Fitting a nanobody to an anti-sigma factor antagonist

How does a binder grip a surface where oily side chains sit among acids and bases? Nonpolar groups benefit from burial, while charged groups give up their water reluctantly unless offered a partner. This site on an anti-sigma factor antagonist, built from helices and loops, poses that problem to a series of nanobody variants.

The target sequence: MDLAISTTERKGGTVVTVGGEIDVYTAPLLRDALDQQITAGRVRLVVDLDAVDFLDSTGLGVLVGRLKLVRNQSGTLAIVCTKERILKVFRITGLDKVFTILDSVDEAVTVATEA

The starting nanobody: QVQLVESGGGLVQAGGSLRLSCAASGRNPIISLMGWYRQAPGKQRELVAAISFVGKTKYGDFVKGRFTISRGNAKNTVYLQMNSLSVEDTAVYYCAARQGMTLFSEWGRPDFYQYWGQGTQVTVSS

Nothing here is measured; structures and binding outcomes alike are computed predictions. Residues are numbered sequentially along each chain, with no antibody numbering scheme. Each round makes one mutation in the template, the best design so far, within the binding loops CDR1, CDR2 and CDR3.

What happens when R98G removes an arginine side chain from CDR3?

Result: Predicted affinity falls. In the template, binder Arg98 forms a salt bridge with target Asp96. Glycine cannot supply that charge, which probably explains the loss, although the variant's position on the target is uncertain.

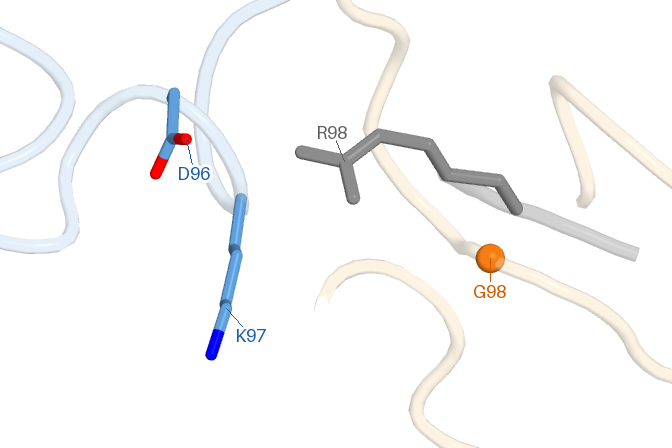
R98G beside target Asp96 and Lys97, with the old side chain gray, the new one orange and target residues blue. These views use one predicted model apiece and draw its polar contacts as dashes; the text goes by what most predictions agree on, which may be fewer bonds.

How does I30H, a more polar side chain in CDR1, fare?

Result: Predicted affinity is about the same, and the template stays. Binder Ile30 rests against target Ala115, whereas histidine finds no lasting partner. Elsewhere, binder Leu103 gains contact with target Leu102, and binder Glu106 nears the similarly charged target Glu84. The Ala115 contact appears dispensable.

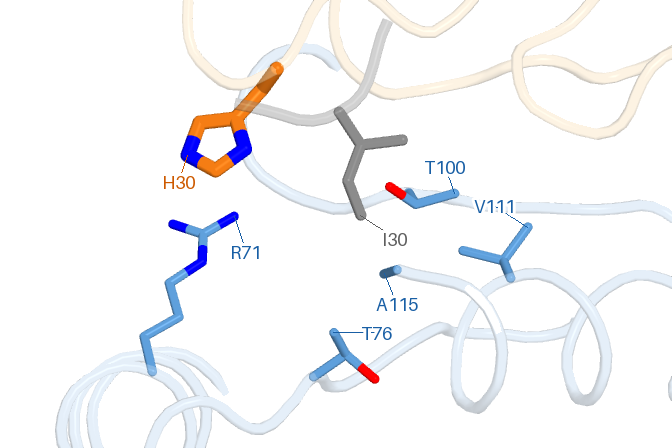
I30H with target Arg71, Val111 and Ala115.

What does M101R do by placing a charge in CDR3?

Result: The variant is a far poorer predicted binder. Binder Met101 lies against target Leu87, Arg91, Asp96 and Ile101, and shares a backbone hydrogen bond with that aspartate. The arginine variant cannot be placed reliably. A positive charge plausibly sits badly among nonpolar groups and beside another arginine.

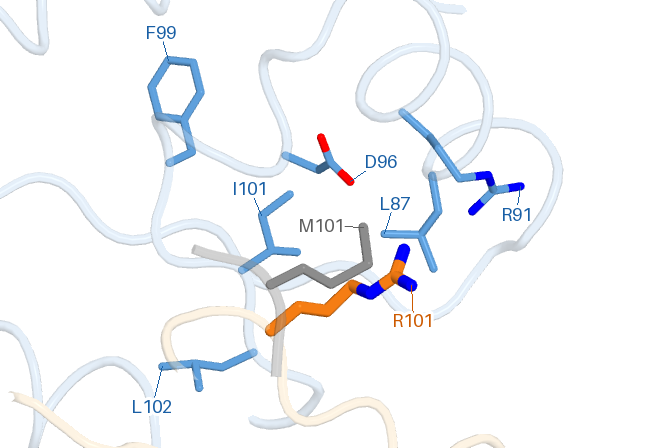
M101R with target Leu87, Arg91, Asp96 and Ile101.

Does exchanging one base for another in CDR2, K56R, matter?

Result: Predicted binding hardly changes, so lysine stays. Binder Lys56 makes a salt bridge with target Glu107, while arginine pairs with target Asp103 instead. Binder Thr102 also loses a hydrogen bond to the backbone of target Ile101. Either acid seems an acceptable partner.

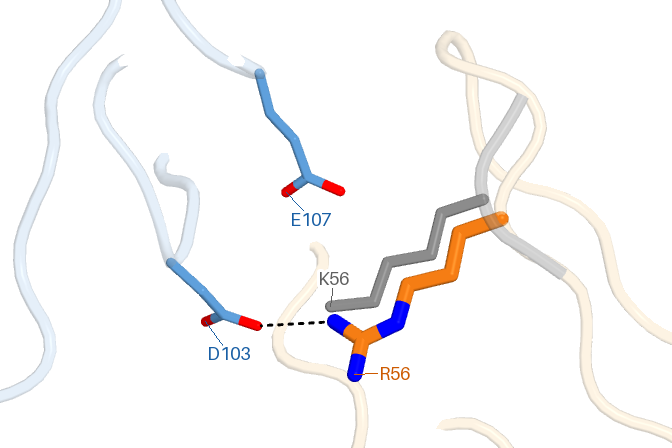
K56R with target Asp103 and Glu107.

And what of K56H at the same position?

Result: Predicted affinity falls sharply, and no dependable bound arrangement emerges. Histidine is shorter than lysine or arginine and mostly uncharged at neutral pH, so it probably cannot replace the salt bridge to target Glu107.

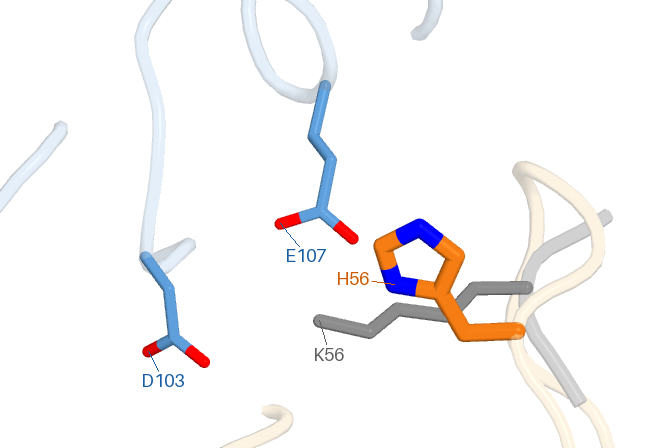
K56H with target Asp103 and Glu107.

What follows when F53G takes an aromatic ring out of CDR2?

Result: The two are similar predicted binders, and phenylalanine is retained. Binder Phe53 covers target Val111, Glu114 and Ala115, while glycine holds no persistent contact. Binder Ile30 leaves target Ala115, and binder Thr102 loses a hydrogen bond to target Ile101. New packing of binder Leu103 against target Leu102 and Asp103 may compensate.

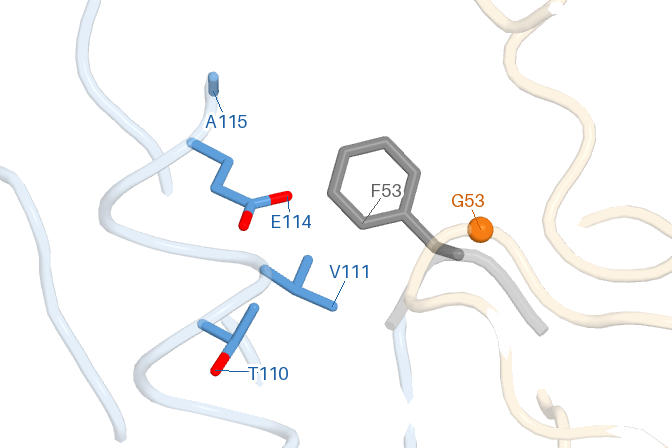
F53G with target Val111, Glu114 and Ala115.

What if G100M gives the glycine before binder Met101 a side chain?

Result: There is a large fall in predicted affinity. Binder Gly100, in CDR3, only grazes target Asp96, Lys97, Phe99, Thr100 and Ile101, and the methionine variant has no trustworthy fit. Light contact need not mean spare room: the loop may run too close to the target to admit methionine.

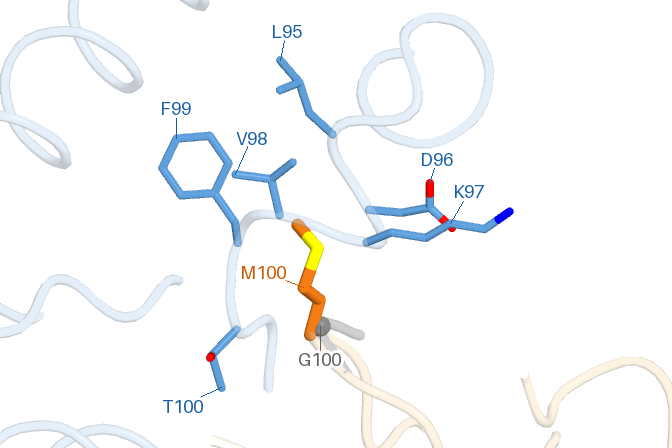
G100M laid onto the earlier design's pose, with target Leu95 through Thr100.

How does Q99T, a shorter polar residue next door, compare?

Result: Predicted affinity rises, and this variant becomes the template. Binder Gln99 merely brushes target Asp96 and Lys97, whereas threonine hydrogen-bonds to the backbone of that lysine. The new bond likely accounts for the gain, which comes even though the binder's framework Lys75 loses its salt bridge with target Glu114.

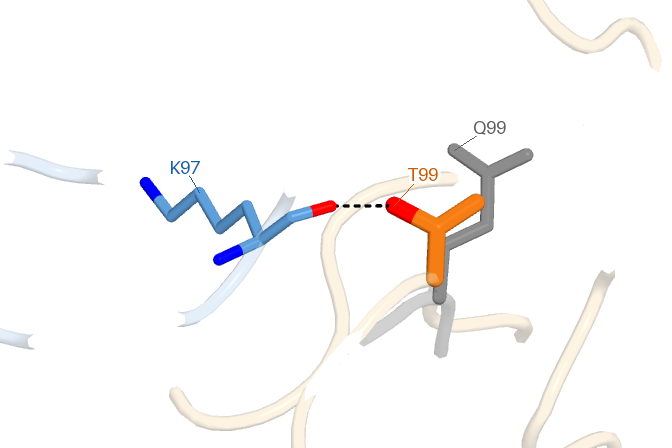
Q99T with target Lys97.

With that threonine in place, what does G100R do?

Result: It gives a much poorer predicted binder. Binder Gly100 skims the target from Asp96 to Ile101, and with arginine the complex is no longer well defined. Despite the nearby acid, bulk again seems to be the obstacle.

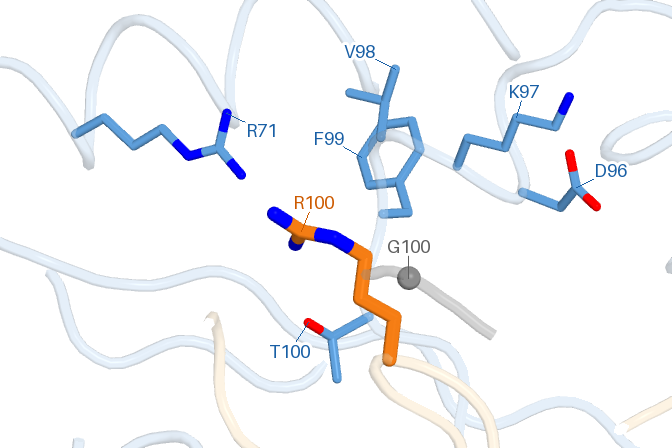
G100R with target Arg71 and Asp96 through Thr100.

What about an arginine in CDR1, through I30R?

Result: This is a better predicted binder, and the mutation is carried forward. Binder Ile30 touches target Ala115, while Arg30 lies against target Arg71 despite their like charges. Binder Val54 shifts from target Glu107 to Val111, and binder Met101 loses contact with target Leu87 and Arg91. Arginines can stack their flat ends, which might help, but these contacts do not clearly explain the gain.

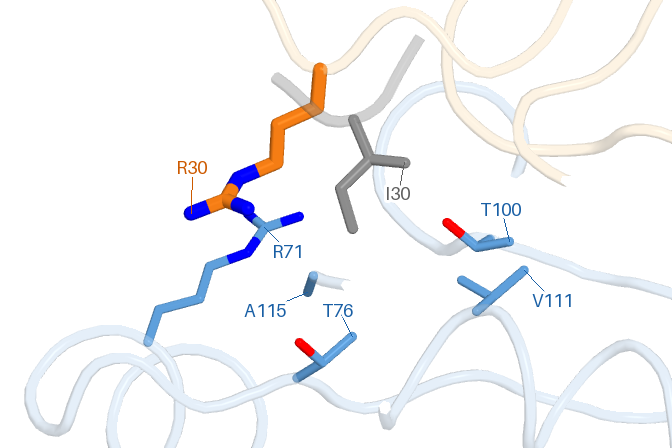
I30R with target Arg71, Val111 and Ala115.

How does the site respond to L103F, an aromatic residue in CDR3?

Result: Predicted affinity falls steeply. Binder Leu103 nestles among target Leu87, Ile101, Leu102 and Asp103, but the phenylalanine variant cannot be positioned with confidence. Both side chains are hydrophobic, so size or shape is the likely problem.

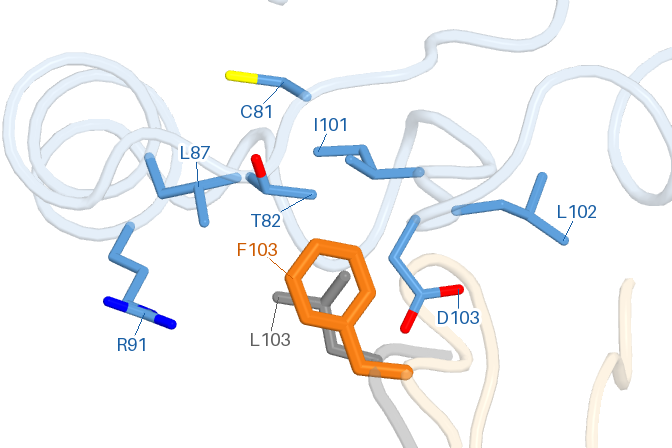
L103F with target Leu87, Ile101, Leu102 and Asp103.

What comes of G100L, a branched nonpolar option?

Result: This variant is a far poorer predicted binder. The glancing approach of binder Gly100 to target Asp96 through Ile101 gives way to an uncertain placement. Methionine, arginine and leucine fare alike, suggesting that the position needs glycine's small size or its backbone freedom.

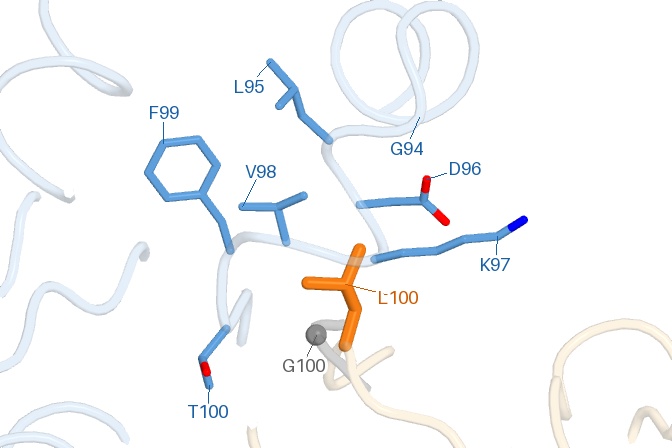
G100L laid onto the earlier design's pose, with target Gly94 through Thr100.

What does reversing the CDR1 charge with R30E do?

Result: Predicted affinity holds roughly level, and arginine remains. Binder Glu30 forms a salt bridge with target Arg71 in place of the arginine pairing, and binder Phe53 gains contact with target Thr100. Reaching target Arg71 may matter more than the sign of the charge, perhaps because water screens it.

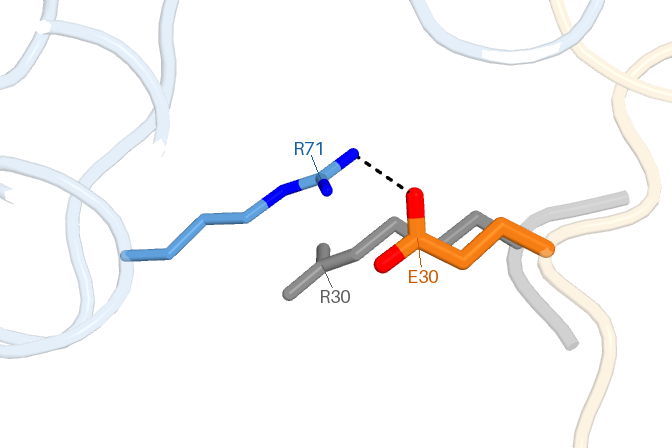
R30E with target Arg71.

What happens when T102I trades a CDR3 hydroxyl for hydrocarbon?

Result: Predicted affinity rises, giving a new template. Binder Thr102 has a backbone-to-backbone hydrogen bond with target Ile101. Isoleucine keeps it and adds packing against target Thr100 and Leu102, while binder Met101 regains target Arg91. The gain probably comes from burying more nonpolar surface while preserving the backbone pairing.

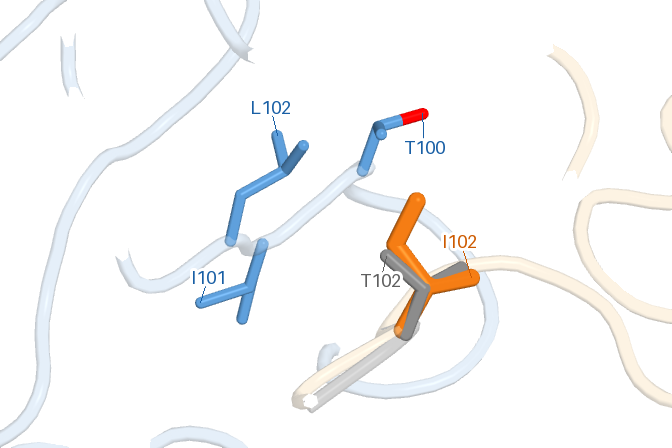
T102I with target Thr100, Ile101 and Leu102.

How does R98N, with its neutral amide, perform?

Result: Predicted affinity falls a long way. Binder Arg98 holds target Asp96 through both a salt bridge and a hydrogen bond to its backbone. No convincing complex emerges with asparagine, which, like glycine, lacks the charge and presumably the reach for this job.

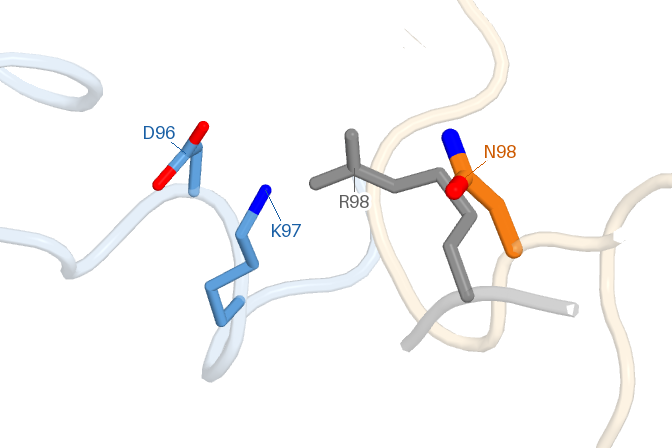
R98N with target Asp96 and Lys97.

What difference does one extra carbon in CDR2, V54I, make?

Result: The variant is a better predicted binder and is kept. Binder Ile54 meets target Thr110 and Val111 just as valine does, while binder Met101 loses contact with target Arg91. Isoleucine may fill this helical surface more snugly, though its unchanged partners leave the cause open.

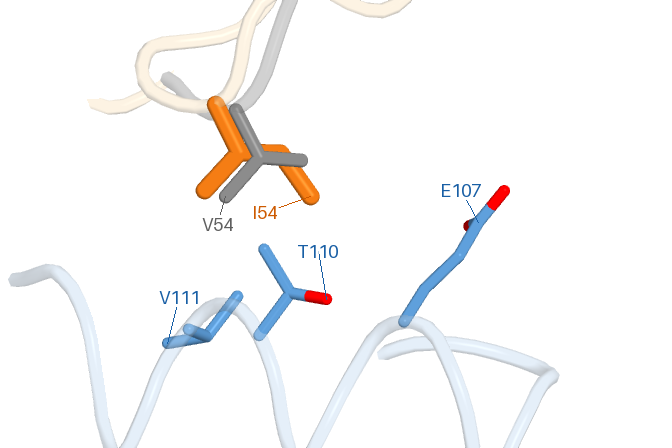
V54I with target Glu107, Thr110 and Val111.

The best design of the series carries I30R + V54I + Q99T + T102I. It is a far better predicted binder than the start, with a confidently modelled interface.

Its sequence: QVQLVESGGGLVQAGGSLRLSCAASGRNPRISLMGWYRQAPGKQRELVAAISFIGKTKYGDFVKGRFTISRGNAKNTVYLQMNSLSVEDTAVYYCAARTGMILFSEWGRPDFYQYWGQGTQVTVSS

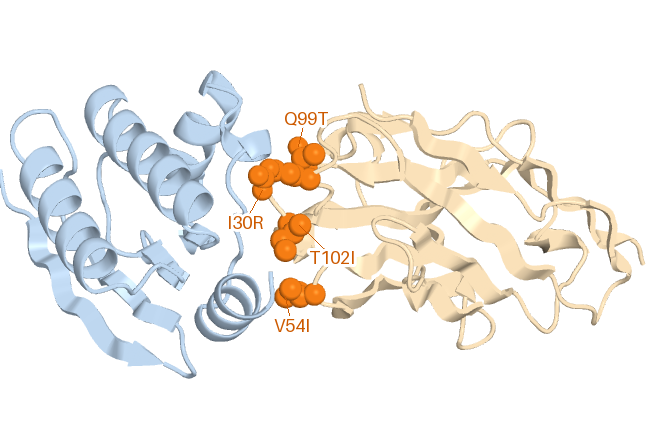
The whole final complex, with the target pale blue, the binder pale orange and side chains that differ from the start as orange spheres.

The predictions favor a CDR3 that runs closely along the target from Asp96 to Asp103. Binder Arg98 supplies a long, positive partner for target Asp96, binder Thr99 bonds to the backbone of target Lys97, and binder Gly100 adds no bulk. Binder Met101 and Ile102 combine backbone hydrogen bonds with nonpolar packing, and binder Leu103 fits beside target Leu87.

Around that core, they favor a long base at binder position 56, isoleucine at 54 against target Thr110 and Val111, and a side chain of either charge at binder position 30 that reaches target Arg71. The ring of binder Phe53 appears optional. The binder changes they disfavor are a short neutral residue at 98, bulk at 100, arginine at 101, phenylalanine at 103 and histidine at 56.